# Mutating a nanobody against a peptidylprolyl isomerase

The target is a peptidylprolyl isomerase, or one domain of it: MLCLVCPQAKEGFTETSSGLQYKVLQEGSGENPTTGQMIAADYTGWLEDFESDKKFDSSRDRRQPLKFQVGIGKVIKGWDEALLDMKVGERRQIVVPPSLGYGSRSIGPIPAGSTLYFDVELKSIGAR

The starting nanobody, numbered sequentially rather than by an antibody scheme: EVQLVESGGGLVQAGGSLRLSCVASGISVDGRPLAWYRQPPGNERDWVATIAELMEMYADSVKGRFTVSRDNAKNTLYLQMNSLEPEDTATYYCWDYDNGIWGQGTLVTVSS

Predicted starting complex, target first:
Amino acid sequence: MLCLVCPQAKEGFTETSSGLQYKVLQEGSGENPTTGQMIAADYTGWLEDFESDKKFDSSRDRRQPLKFQVGIGKVIKGWDEALLDMKVGERRQIVVPPSLGYGSRSIGPIPAGSTLYFDVELKSIGAR
Amino acid sequence: EVQLVESGGGLVQAGGSLRLSCVASGISVDGRPLAWYRQPPGNERDWVATIAELMEMYADSVKGRFTVSRDNAKNTLYLQMNSLEPEDTATYYCWDYDNGIWGQGTLVTVSS
């Protein structure tokens, strides 16, 4: 099946049908989380590209992983998709297009229509 | 009717702390993108901090000193301000990104 009009993924990245792109930096093991499970994740987010001077947030700077129920819209769509597909200990770079992020809204330092670059690591499922 | 009501402002000496509150009505603060802005005397409103879903973002001038948080049970957004400087003097506003609504503001004056 050929996609006649598909944007090219960033070099070394896999693009999903939603337009989310990812690259696995570290493999994890065990089960994927299921919708509604509590998880803990570490992340860093940038504008423009990974590790650019446009970092807008990081859980690692606070030394506290983010804990939430995955797959129920508590976070942006790109995060829910990525984390449901990760295993504990897995670390990914993800490229989140506006449709899976904040869309046409400007949110703090994030301009409208921004593509977001995240390094995410799934720390635990069923986080305490 | 959606309303945001800020409180907790006041006069404080440099190095001091204040905690601002923004009580919401007509909306739930849970999972909602909300922000603090400030307007120094004679200047434009500047972004201070945003909580969006579960992520927290801060202006460079306040990183490490200010913390944004929310209490869903009280339907309230907070701004904890530590190590205050005279340059932090401003009227502080909360902002609801979804409805495009400001609160009335609360004045913070930091004396040296």

All structures and binding effects here are model predictions, and experiments might show something different.

## Trial 1: E56D

E56, in the nanobody's CDR2, hydrogen-bonds through its backbone to target D57. Shortening it to aspartate sharply reduces predicted binding, and the model cannot place the nanobody reliably. A backbone bond need not depend on the side chain, so aspartate may instead disturb the loop's shape. The starting design remains the parent sequence, the best so far.

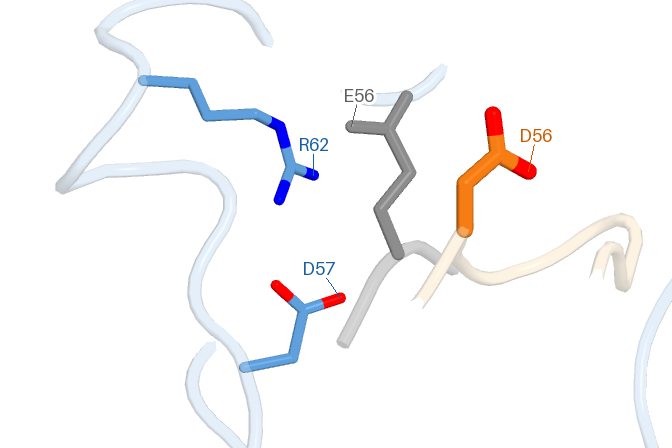
E56D beside target D57 and R62, with the old side chain gray, the new one orange and target residues blue. Throughout, dashed lines are the polar contacts of just the one model drawn; only those that persist from model to model count as bonds in the text.

## Trial 2: E53F/L54F/M57Y/Y97L

In CDR2, E53 rests on target V75 and Y102, L54 on L66 and F68, and M57 on F56, D57, P109 and I110. Y97, in CDR3, lies against target I107 and hydrogen-bonds to the G108 backbone. The variant is a far poorer predicted binder, with no dependable pose. The added aromatic rings may crowd CDR2.

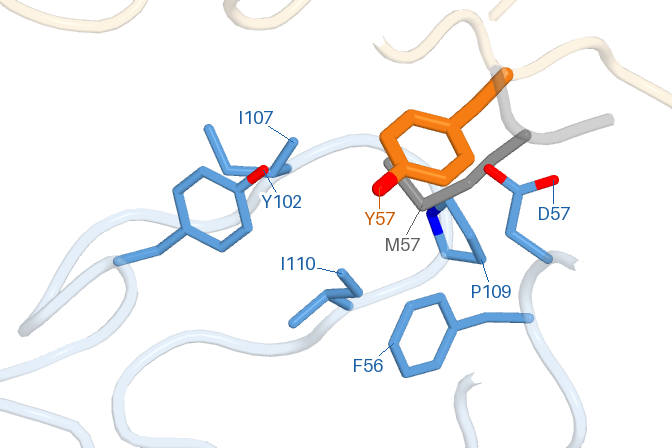
M57Y with target F56, D57, Y102, I107, P109 and I110.

## Trial 3: E53Q/L54F/M57Y/Y97N

The same positions and contacts are involved, now with amides at 53 and 97. The modelled interaction again gets much weaker and its geometry is uncertain. L54F and M57Y, common to both sets, are suspects, but neither is tested alone.

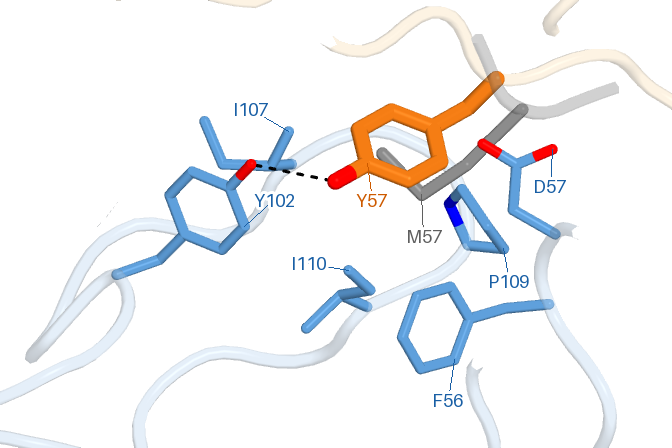
M57Y among target F56, D57, Y102, I107, P109 and I110.

## Trial 4: L54I

The leucine against target L66 and F68 becomes its isomer. Predicted binding is essentially unchanged, and the parent sequence stays. I54 touches target L66, V75 and W79 and makes a backbone hydrogen bond to Y43, while binder M57 loses contact with target D57. The gains and losses seem to cancel.

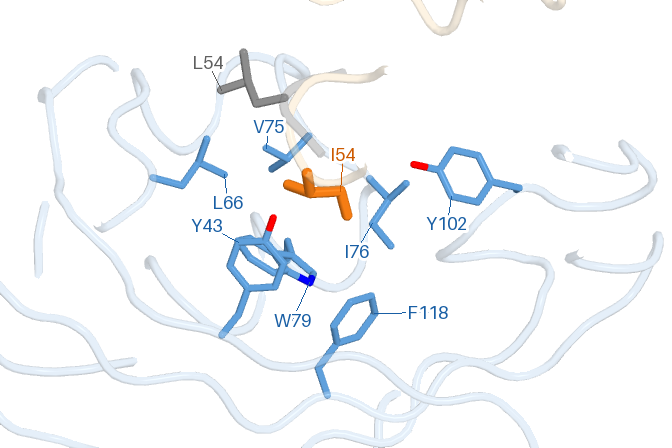
L54I near target Y43, L66, V75, W79 and neighbouring residues.

## Trial 5: Y97N

This mutation removes the ring on target I107 and the hydroxyl that can reach G108. By the model, the variant is less likely to bind, and no convincing pose emerges. Asparagine may be too short to make useful replacement contacts with this loop.

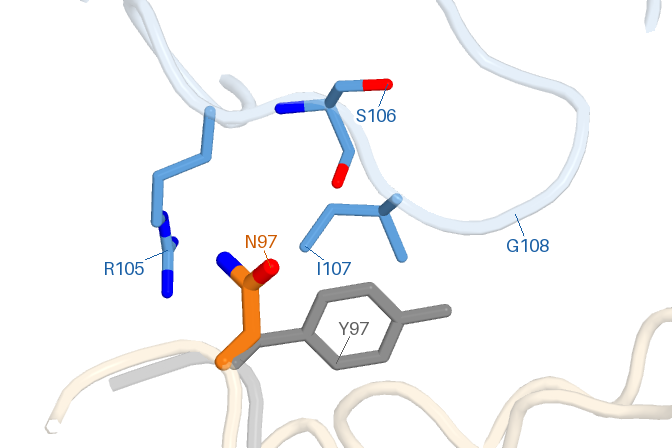
Y97N beside target R105, S106, I107 and G108.

## Trial 6: E53V/Y97I/D98S

Besides E53 on target V75 and Y102, and Y97 on I107 and G108, this set changes D98, which forms a salt bridge with target R105. Predicted binding is greatly reduced, with no trustworthy placement. Losing both polar CDR3 anchors could explain it, although E53V may contribute.

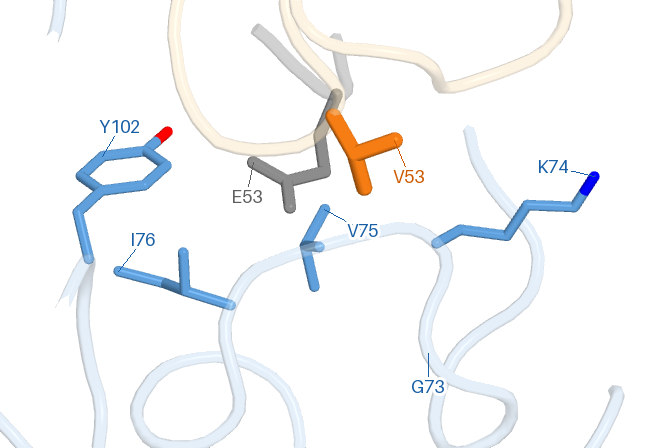
E53V, laid onto the parent sequence's pose, with target G73, K74, V75, I76 and Y102.

## Trial 7: M57I

The methionine spanning target F56, D57, P109 and I110 becomes isoleucine. The modelled interaction gets weaker, and the complex is poorly defined. Both residues are hydrophobic, so branching next to the backbone may be the difficulty.

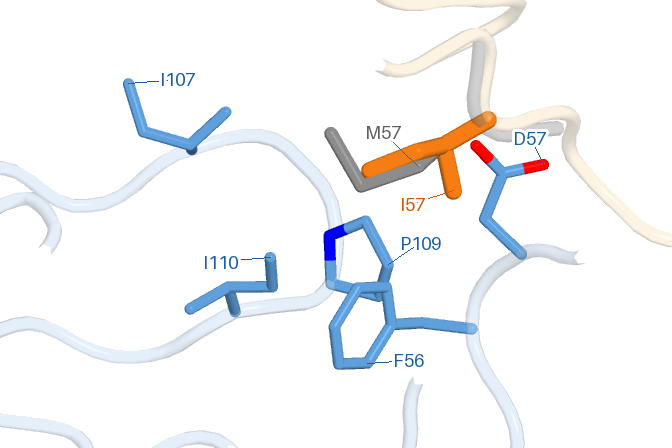
M57I with target F56, D57, I107, P109 and I110.

## Trial 8: M55D/M57Y/Y97V

Binder M55 sits among target Y43, W79 and F118; here it changes along with M57, against F56 and P109, and Y97, against I107. The result is a much poorer predicted binder with no settled pose. Burying a carboxylate in an aromatic pocket is probably costly, though the other mutations may share the blame.

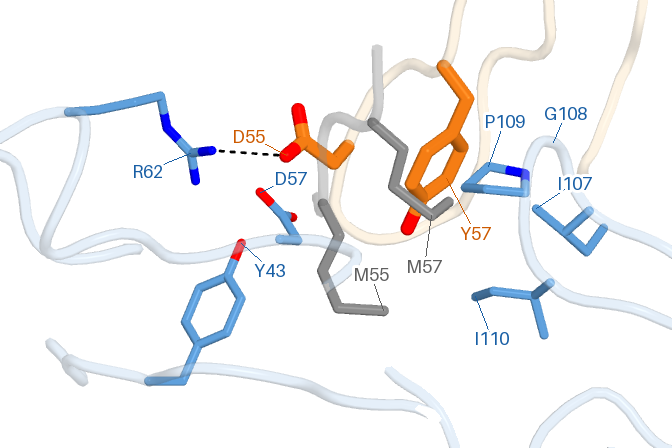
M57Y and M55D near target Y43, D57, R62 and I107 to I110.

## Trial 9: V29I/E53Q/L54A/E56R

V29, in CDR1, has no lasting target contact. E53 touches target V75 and Y102, L54 touches L66 and F68, and E56 bonds to D57. Predicted binding is improved, and this becomes the parent sequence.

Q53 hydrogen-bonds to the backbone of target G73 and V75 and lies against K74 and V75. A54 keeps L66 and adds a main-chain hydrogen bond with K74. I29 stays clear of the target, R56 only grazes D57 and R62, and binder M57 leaves F56. Glutamine can donate hydrogen bonds where glutamate cannot, and alanine may let the backbones approach, but no mutation is isolated.

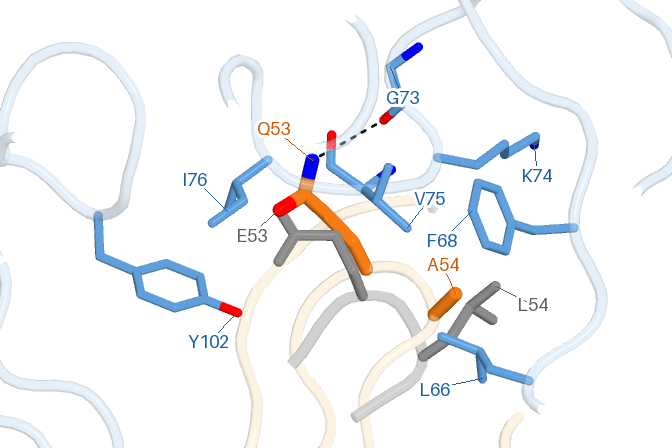
E53Q and L54A with target L66, F68, G73 to I76 and Y102.

## Trial 10: M55F/M57L/Y97E

In the new parent sequence, M55 touches only target Y43. M57 meets D57, P109 and I110, while Y97 lies on S106 and I107 and bonds to G108. The modelled interaction gets stronger, and all three mutations are carried forward.

F55 contacts target Y43, L66, V75 and W79, while L57 keeps only D57. E97 rests on S106 and hydrogen-bonds to its backbone, and binder P33 now reaches R105. A ring filling the hydrophobic pocket is an appealing explanation, although an acid near target R105 may also help.

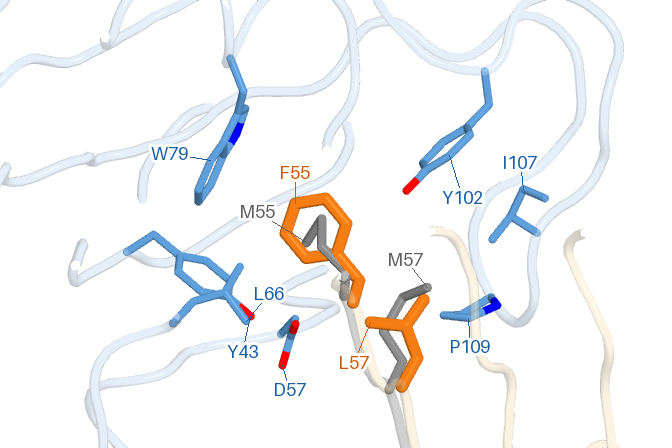
M55F and M57L near target Y43, D57, L66, W79 and P109.

## Trial 11: Q53D/R56E/L57M/E97Y

Q53 bonds to the target backbone at G73 and V75, R56 and L57 adjoin D57, and E97 bonds to S106. With aspartate at 53 and the starting residues back at the other positions, predicted binding is strongly reduced.

M57 and Y97 recover much of their old packing, and E56 forms a salt bridge with target R62. D53, however, trades the backbone bonds for one to Y102, and F55 gains F118 but loses V75. The hold on target G73 to V75 may be worth more than these gains.

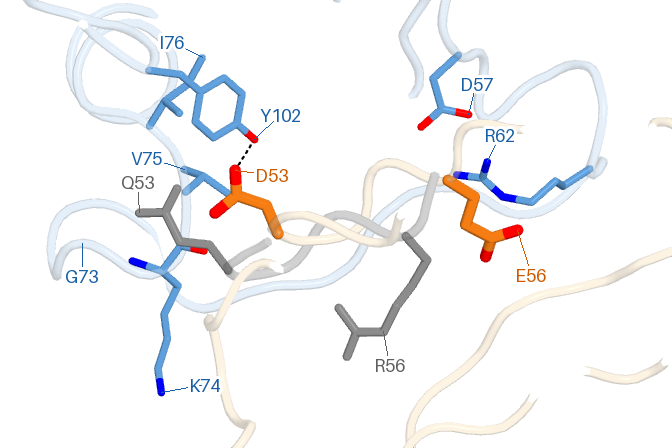
Q53D and R56E with target D57, R62, G73 to I76 and Y102.

## Trial 12: T50I/Q53F/L57I

Binder T50 just brushes target I107 and G108, Q53 holds the G73 and V75 backbone, and L57 touches D57. This variant is far less likely to bind, by the model.

I50 presses on target I107 and G108, F53 spreads over K74 to I76 and Y102, I57 adds P109, and binder D30 pairs with K74. Yet the Q53 hydrogen bonds are gone, F55 leaves V75, and E97 leaves S106. Extra packing apparently cannot make up for these losses.

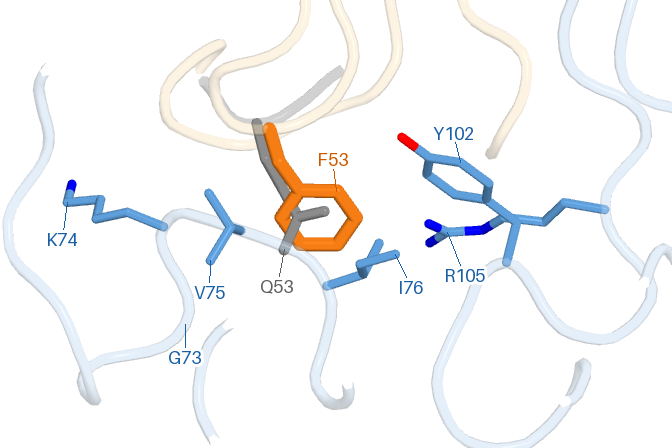
Q53F with target G73 to I76, Y102 and R105.

## Trial 13: G100K

G100, in CDR3, makes no persistent contact with the target. Lysine here gives a better predicted binder, which becomes the parent sequence. K100 makes no persistent contact either, so the interface does not explain the gain; an effect on loop conformation is possible.

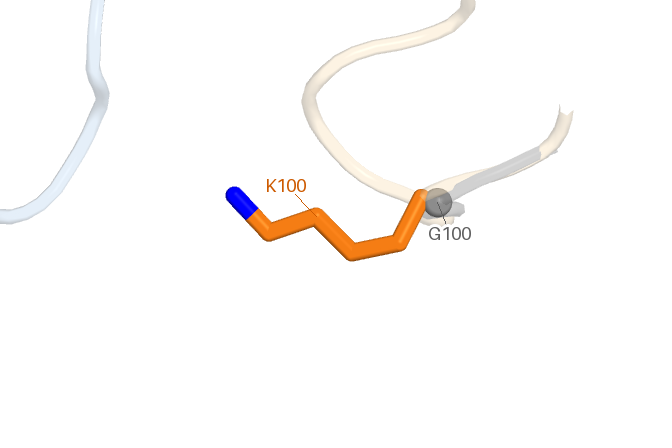
G100K, with no target residue close enough to draw.

## Trial 14: T50I

The threonine skimming target I107 and G108 now changes alone. The modelled interaction gets much weaker. I50 sits against both residues and binder L57 gains P109, so lost contacts are not the cause. There may be too little room for a larger side chain.

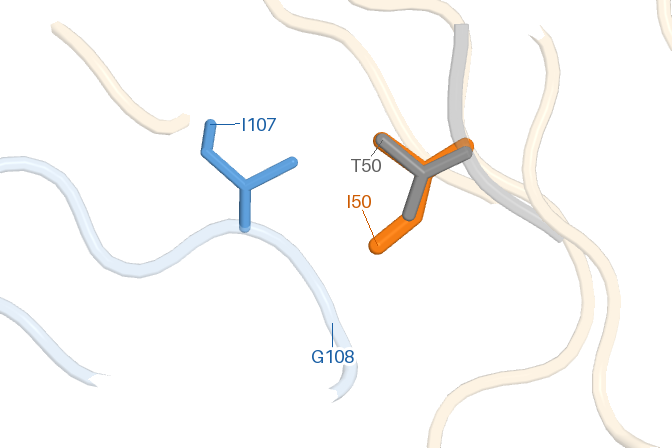
T50I beside target I107 and G108.

## Trial 15: T50Y/A52L/Q53D/A54E

T50 is near target I107 and G108, A52 touches Y102, and Q53 and A54 bond to the backbone of G73 to V75. Predicted binding is heavily reduced. Y50 meets target I107, which binder P33 loses, and L52 keeps Y102. D53 and E54 touch K74 and F68, respectively, without the backbone bonds. Crowding and lost hydrogen bonds could both contribute.

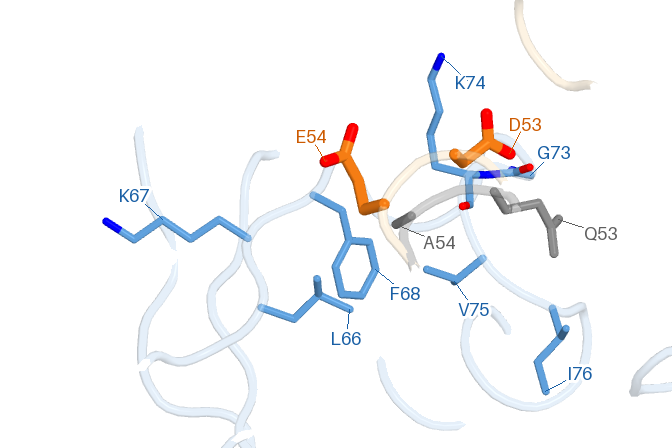
Q53D and A54E near target L66 to F68 and G73 to I76.

## Trial 16: P33T

P33, in CDR1, rests on target R105 and I107. Threonine makes a poorer predicted binder, although it keeps I107 and hydrogen-bonds to R105. Proline's rigidity may be more useful than that bond.

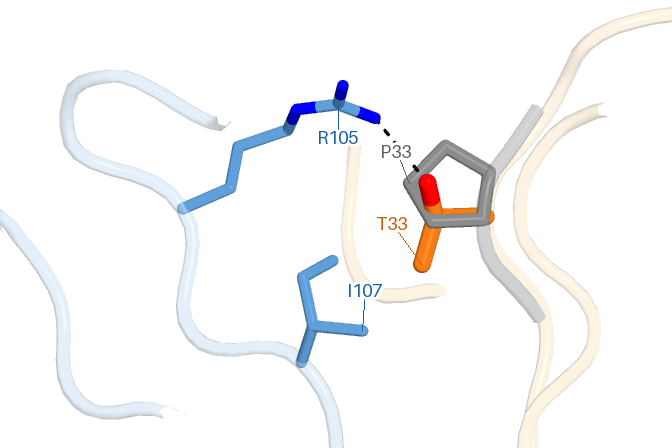
P33T with target R105 and I107.

## Trial 17: D98W

Tryptophan replaces the aspartate paired with target R105. By the model, the nanobody is much less likely to bind. W98 lies against R105 and L57 gains P109, but the salt bridge disappears, P33 and E97 both lose R105, and E97 loses its S106 bond. The charge pair probably organizes this whole patch.

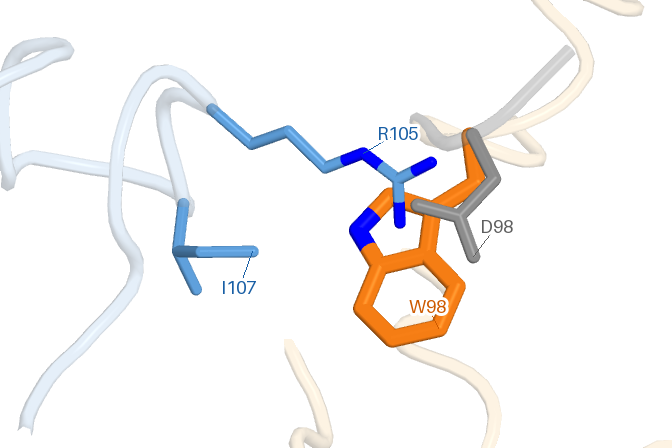
D98W with target R105 and I107.

## Trial 18: A54L/F55M/R56E

These mutations restore starting residues. A54 touches target L66 and bonds to K74, F55 fills the pocket at Y43 and W79, and R56 grazes D57. Predicted binding is greatly reduced.

L54 contacts target F68 and K74 without the main-chain bond, M55 touches only F118, E56 remains marginal, and L57 gains P109. The pairing of a small residue at 54 with a ring at 55 seems valuable, though their effects are not separated.

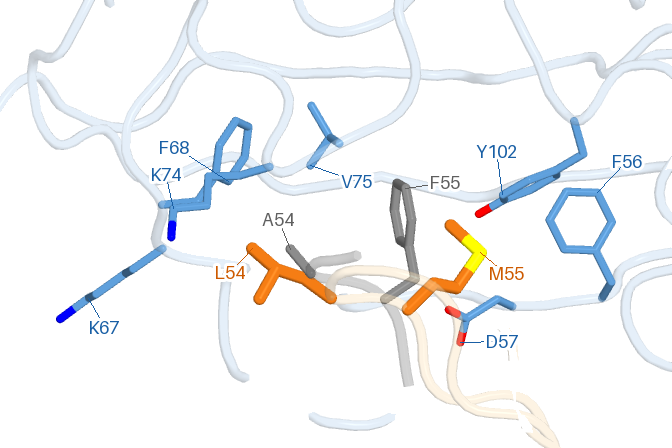
F55M and A54L near target F56, D57, F68, K74, V75 and Y102.

## The resulting design

The best design comes from trial 13 and carries V29I/E53Q/L54A/M55F/E56R/M57L/Y97E/G100K. It is a far better predicted binder than the start, with a confidently modelled interface.

Its sequence: EVQLVESGGGLVQAGGSLRLSCVASGISIDGRPLAWYRQPPGNERDWVATIAQAFRLYADSVKGRFTVSRDNAKNTLYLQMNSLEPEDTATYYCWDEDNKIWGQGTLVTVSS

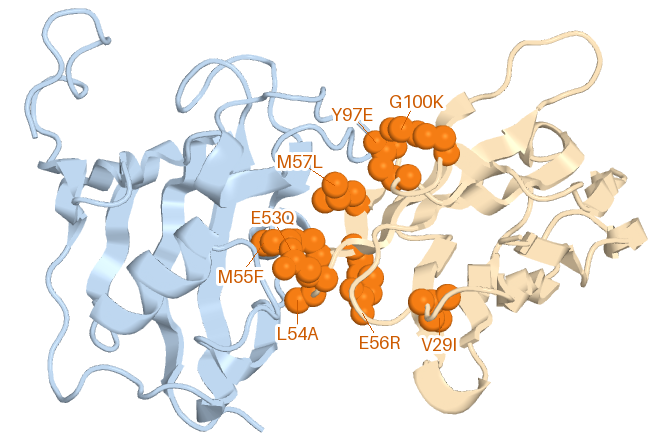
The final complex, with the target pale blue, the nanobody pale orange and the mutated side chains as orange spheres.

## What this target wants

In CDR2, the predictions favor an amide at 53 and a small residue at 54, both hydrogen-bonded to the target backbone from G73 to V75. They favor an aromatic ring at 55, among target Y43, L66, V75 and W79. These preferences come from combined mutations, so each one's share is uncertain. Binder A52 on target Y102, L57 on D57, and framework W47 on G108 and P109 complete this surface.

Around target R105 to I107, the model prefers proline at 33, glutamate at 97 to bond with the S106 backbone, and aspartate at 98 for the R105 salt bridge. It also favors lysine over glycine at 100, away from the interface.

The predictions argue against extra bulk at 50, aspartate at 56, isoleucine at 57 and giving up the acid at 98. Added hydrophobic contact does not by itself improve predicted binding, least of all when it displaces the backbone hydrogen bonds or the R105 salt bridge.